The target is a tail assembly chaperone from Ceetrepovirus.

Target sequence: MAKFEDMLTKAQARAKASKKNKEPFVIEIEGETYSIDYPDAQAYLEMSTLDESEILQQMKVVFRNNPRAFNALMRSLAGQPAEVIEVVLDEMFAFWNDDSLAQPGKSKA

Starting binder sequence: SPELARLEAREEALEEILEVLFDMADEVEAQMEEIKASKKLSQEEKRKEIRKLMLEEFKINRLIAESGMRLRDTEIAIARAQ

Computed backbone of the complex, before any changes:
Amino acid sequence: MAKFEDMLTKAQARAKASKKNKEPFVIEIEGETYSIDYPDAQAYLEMSTLDESEILQQMKVVFRNNPRAFNALMRSLAGQPAEVIEVVLDEMFAFWNDDSLAQPGKSKA
Amino acid sequence: SPELARLEAREEALEEILEVLFDMADEVEAQMEEIKASKKLSQEEKRKEIRKLMLEEFKINRLIAESGMRLRDTEIAIARAQ
């Protein structure tokens, strides 16, 4: 048996056992509702190059398929401290970690 | 053959590296569970720590994918050398 196939089997088992919530994150901005997908493979690669302090860059990766939502969010946060943007990221990642820690507006389902 | 022996040594080294990376991923998941269960952290502190750990998990998963591709390439080379 090839060792690569053994590694694939282990990686697949880990993915299947994952507790991640892969449902879209639903957010309402200025009266409009947006659905932000769980990071896909391309987003995973881009996120792997960022550290926790690169808040805006992380936000851009997460919203890359939703430029209208990104623009609406940035407009709604204009003039607010950068920490508010970080709170939004924290809530999104908490939601995707299948975690009841997310704010009350995390999931509308 | 000396080339086959070198390739087989590389294959074993990559397998060992992958075992370490999988263990690191398991440790990150265990840390996430500790954070969720903490009675000392506020909900906001927990969310922030979870995001940090998910970013770490992304990095480990990238390393697993890269090492896995190298393992695949090494096994192809071994098959060709036989």

Nothing here comes from a binding measurement: every structure and every effect is a computed prediction.

## Mutant 1: G68L

Following G68L, the target is predicted to be bound far better than by the starting design. Glycine, on the binder's second helix, only grazes target F4 and M7, whereas leucine nestles against both and reaches L8. The gain probably comes from filling a gap over this hydrophobic patch. This mutant becomes the baseline.

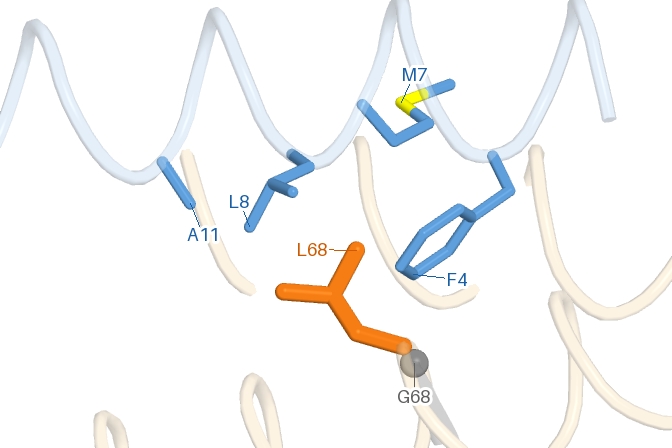
G68L beside target F4, M7 and L8, with the old side chain gray, the new one orange and target residues blue. Each close-up shows one of several predicted models, with close polar atoms joined by dashes; the description keeps to bonds found in a majority of the models.

## Mutant 2: L18W/Q43W

L18W/Q43W is predicted to weaken binding greatly. On the first helix, W18 keeps leucine's contact with target M7 and adds K10, but binder E19 leaves M7. On the second, W43 finds no lasting partner. Tryptophan may crowd the area around target M7, though neither replacement is tested alone. The baseline stays.

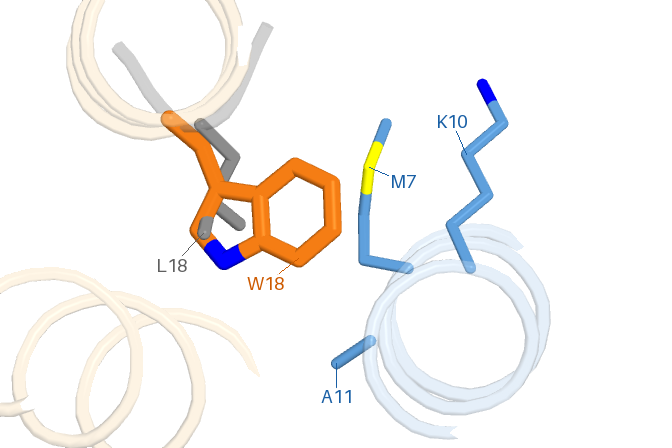
L18W with target M7, K10 and A11.

## Mutant 3: R62V

The binder with R62V should bind about as avidly as the baseline. Valine gives up a hydrogen bond to target S48 but still rests against L45 and S48, suggesting that this second-helix position can do without arginine's polar tip. The baseline is unchanged.

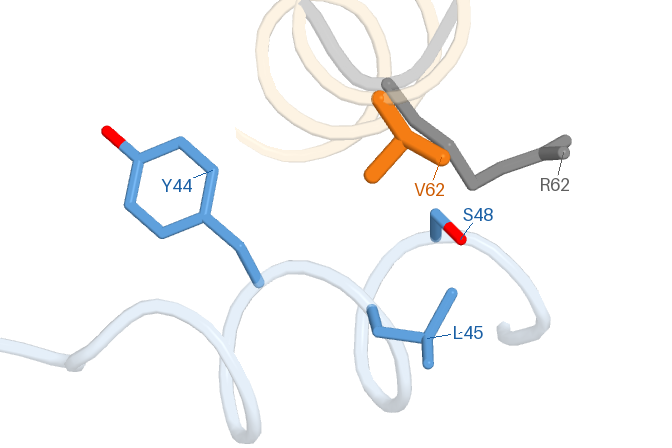
R62V with target Y44, L45 and S48.

## Mutant 4: E15D/I50R

Following E15D/I50R, the target is expected to be bound far worse than by the baseline. The shorter D15 loses the salt bridge to target K3. R50 trades isoleucine's contact with target N97 for a hydrogen bond to the A94 backbone. Either loss could matter, and neither replacement is kept.

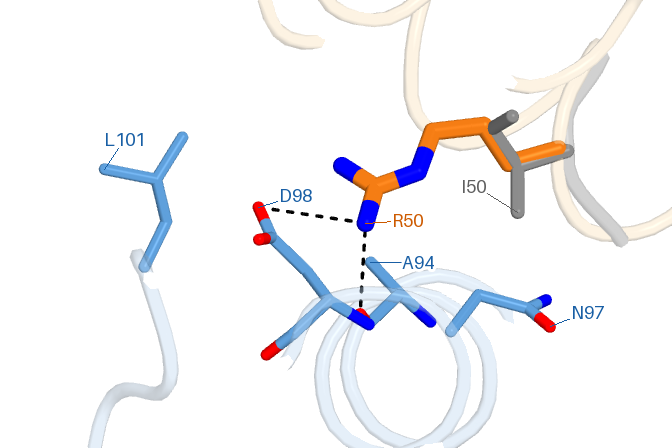
I50R with target A94, N97 and D98.

## Mutant 5: R47V

R47V is predicted to weaken binding and is dropped. Valine, early in the second helix, still meets target D90, A94 and L101, but loses E91, Q103 and the hydrogen bond to the L101 backbone. Contacts elsewhere shift too, so the cause is unclear.

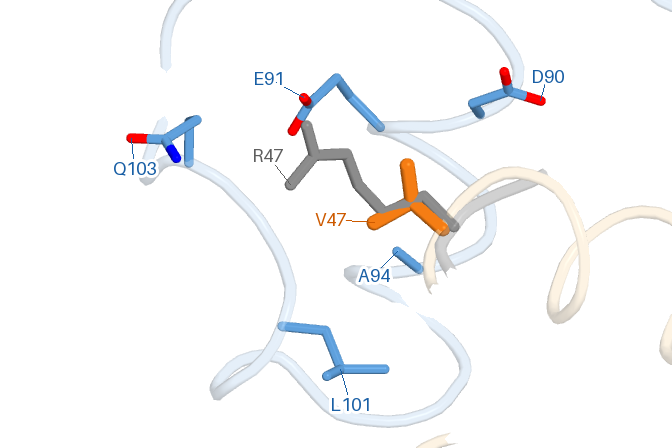
R47V with target D90, E91, A94 and L101.

## Mutant 6: R51Y

The binder with R51Y should bind far less avidly than the baseline. Arginine on the second helix forms salt bridges with target E86 and D90. Tyrosine preserves the hydrogen bond to target Q58 and the contact with L89 and F93, so the missing positive charge is the likely cost. R51 stays.

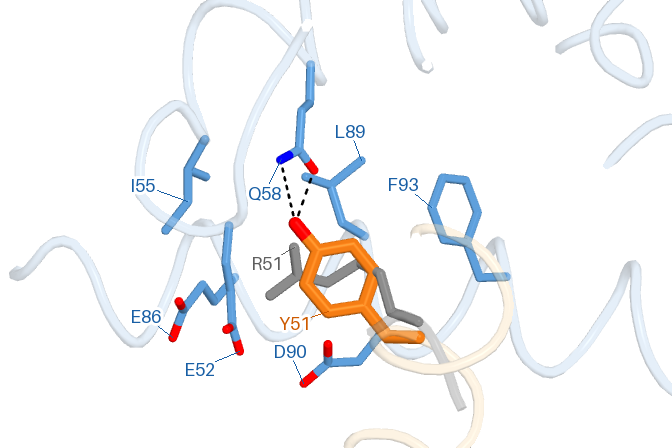
R51Y with target Q58, E86, D90 and F93.

## Mutant 7: K46R/R51L

Following K46R/R51L, modelled binding is far worse than the baseline's. R46 meets target L101 as lysine does, while L51 retains only target F93 and forfeits arginine's salt bridges and hydrogen bonds. The replacements are not separated, but the result agrees with R51Y in suggesting that this acidic site needs a cation. Both are discarded.

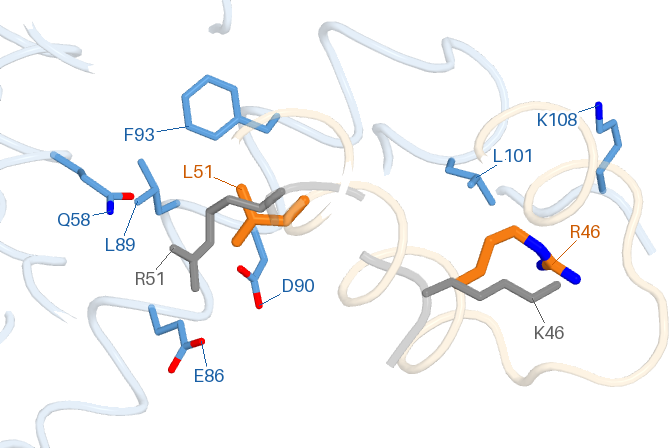
R51L and K46R with target E86, D90, F93 and L101.

## Mutant 8: E19F/E75Y

E19F/E75Y is predicted to weaken binding sharply. F19 loses the salt bridge to target K10. Y75 still lies against target K3 and F4 but gives up the hydrogen bonds to the backbone of M1, K3 and F4. A carboxylate suits the exposed amides at the start of a helix, so that loss plausibly contributes. Both glutamates stay.

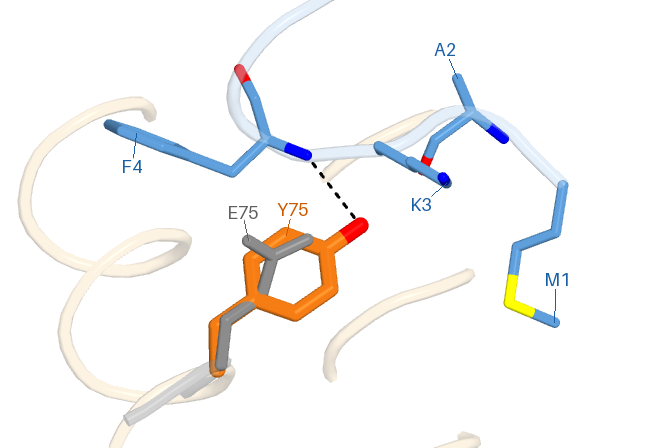
E75Y with target M1, K3 and F4.

## Mutant 9: R72K

The binder with R72K should bind about as avidly as the baseline. Lysine, late in the second helix, preserves the charge and the contact with target F4, and also reaches M1. Either long side chain seems able to cover the aromatic ring. R72 is retained.

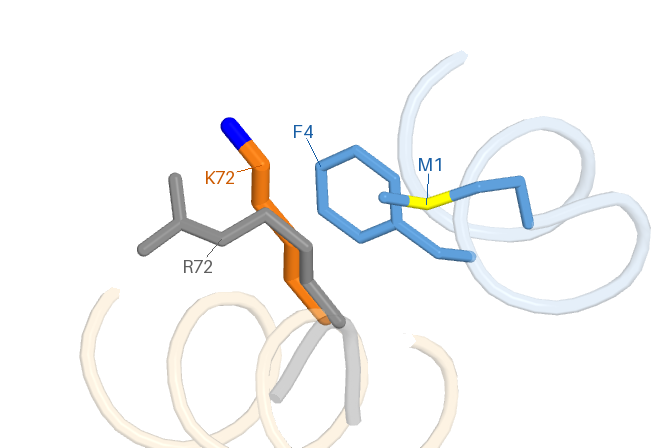
R72K with target M1 and F4.

## Mutant 10: F22M/E57I

Following F22M/E57I, the target is expected to be bound worse than by the baseline. M22 stays against target K10, A11 and R14 but lacks phenylalanine's contact with M7. I57 loses the salt bridge to target K20 and finds no substitute. Reduced packing, lost charge pairing or both may be responsible. The baseline stands.

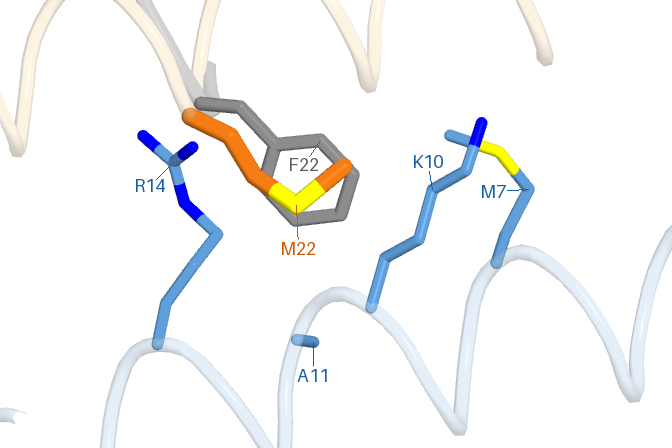
F22M with target M7, K10, A11 and R14.

## Mutant 11: L18M/E57D/L71K/E75A

L18M/E57D/L71K/E75A is predicted to weaken binding greatly and is rejected. The binder cannot be placed reliably, so its new contacts are unknown. Judging from the old ones, K71 would bring a charge to hydrophobic target F4 and M7, and A75 could not make glutamate's hydrogen bonds. The other replacements may disturb contacts with target M7 and K20.

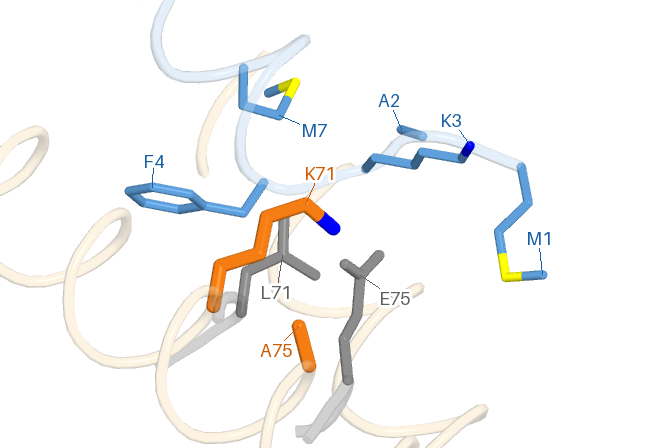
L71K and E75A with target M1, K3, F4 and M7.

## Mutant 12: Q43R/R47P

The binder with Q43R/R47P should bind about as avidly as the baseline, which stays. R43 has no stable partner, and P47 keeps only target D90 and A94. Proline sheds even more of arginine's contacts than valine does, so the contacts do not explain why this pair fares better than R47V.

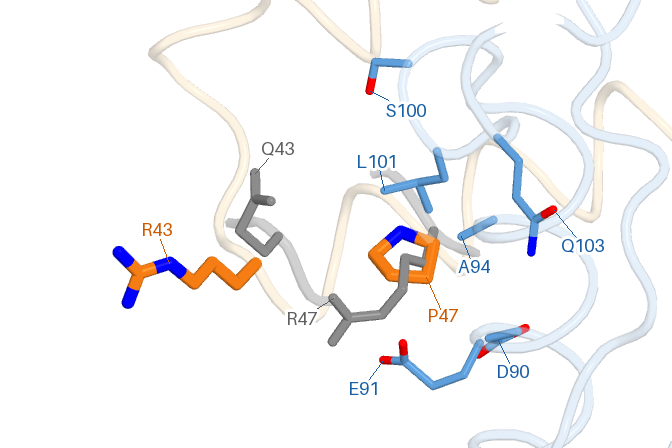
R47P and Q43R with target D90, A94, S100 and L101.

## Mutant 13: M32E/R62V

Following M32E/R62V, the target is predicted to be bound better than by the baseline. On the first helix, methionine only skims target K20 and N97. Glutamate hydrogen-bonds to N97 and takes over the K20 salt bridge from binder E29. V62 sits against target Y44, L45 and S48. Since R62V alone is neutral, M32E probably supplies the gain. Both replacements enter the baseline.

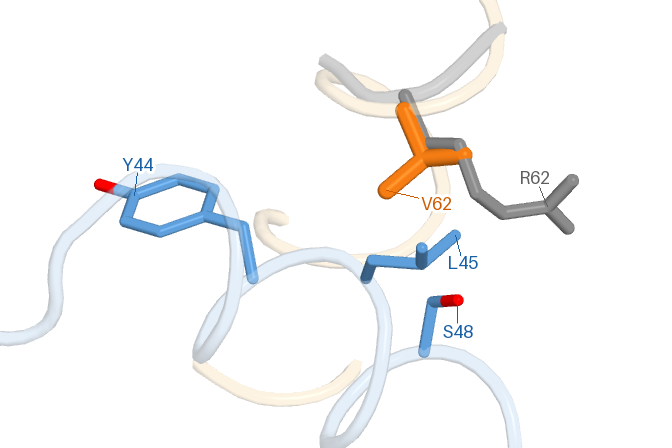
R62V with target Y44, L45 and S48.

## Mutant 14: E15V/K39D/K48R/N61D

E15V/K39D/K48R/N61D is predicted to strengthen binding and becomes the baseline. Where K48 pairs only with target E86, R48 forms salt bridges with E83, E86 and D90. V15 touches target K3 without the former salt bridge and leaves M7, D61 stays against target Y44, and D39, in the loop, remains unengaged. Arginine's broad charged group plausibly suits the acidic cluster, but no replacement is isolated.

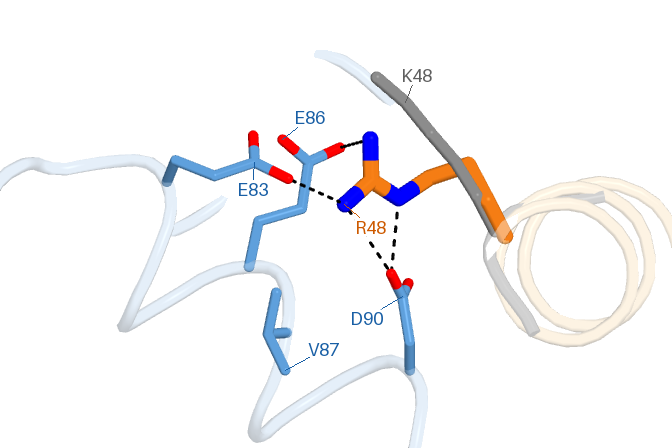
K48R with target E83, E86 and D90.

## Mutant 15: L18A/E29D/E44R/A65P

The binder with L18A/E29D/E44R/A65P should bind far less avidly than the baseline. R44 gains a salt bridge to target E83, while A18 still meets target M7 and D29 still pairs with target R14. However, binder R48 loses E83, and binder F22 and D26 lose R14. Proline may also distort the second helix, though the causes cannot be separated. None is kept.

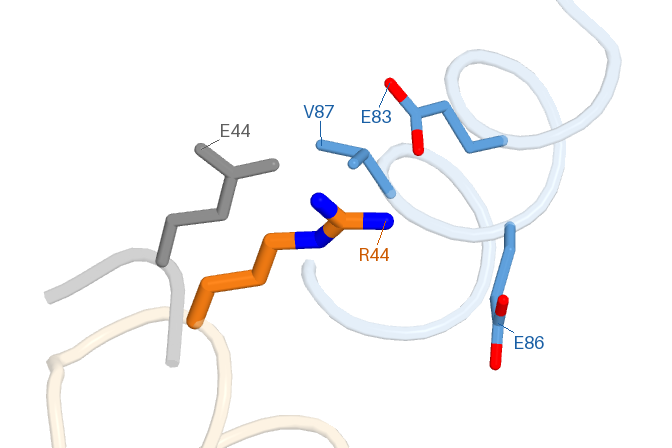
E44R with target E83, E86 and V87.

## Mutant 16: F58K

Following F58K, computed binding is far worse than the baseline's. Phenylalanine, midway along the second helix, sits among target Y44, M47 and F93. Lysine keeps Y44 and reaches A41 but abandons the others, probably because a charged, flexible chain fits this hydrophobic site poorly. F58 stays.

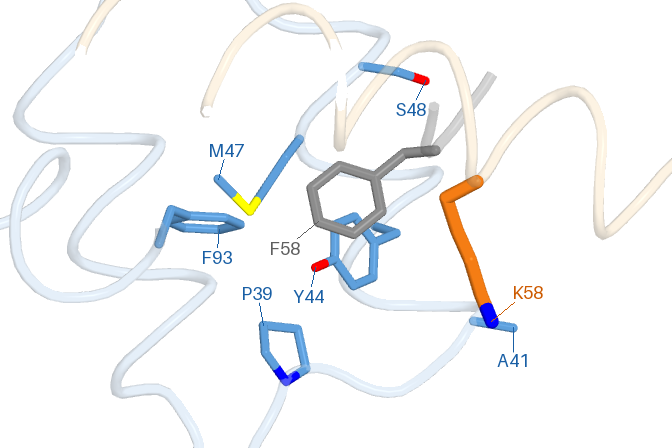
F58K with target A41, Y44, M47 and F93.

## Mutant 17: E11Q/D26Y/R47N/K59L

E11Q/D26Y/R47N/K59L is predicted to weaken binding and is not adopted. Y26 loses the salt bridge to target R14, N47 the contact with target E91, and L59 the hydrogen bond to the backbone of target L50. Q11 still touches target K3. The lost polar interactions may add up, but their shares are unknown.

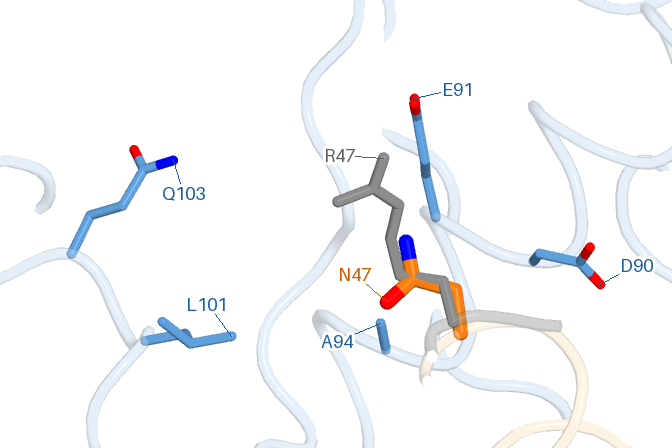
R47N with target D90, E91 and A94.

## The final design and what the target wants

The best design overall is mutant 14, which carries E15V/M32E/K39D/K48R/N61D/R62V/G68L and is predicted to bind far better than the start, with a confidently modelled interface.

Final sequence: SPELARLEAREEALVEILEVLFDMADEVEAQEEEIKASDKLSQEEKRREIRKLMLEEFKIDVLIAESLMRLRDTEIAIARAQ

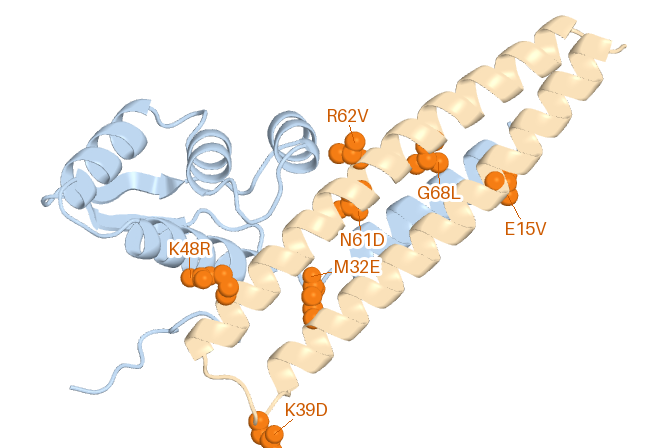
The final complex, with the target pale blue, the binder pale orange and side chains that differ from the start as orange spheres.

The predictions favor hydrophobic cover in two places. Target F4, M7 and L8 suit a leucine at binder position 68, flanked by L18 and L71. Target Y44, M47 and F93 suit binder F58. Single replacements support both L68 and F58.

They also favor positive charge facing target E83, E86 and D90, most clearly binder R51 and probably R48. Evidence from combined replacements points to acidic binder residues elsewhere: E75 at the target's N-terminal backbone, E32 near N97, D26 opposite R14 and E57 opposite K20.

Binder positions 62 and 72 tolerate valine and lysine respectively, while position 47 gives mixed results. The predictions argue against removing the charge at 51 or placing lysine at 58 and, less directly, against losing the carboxylate at 75 or putting proline at 65, deep within the second helix.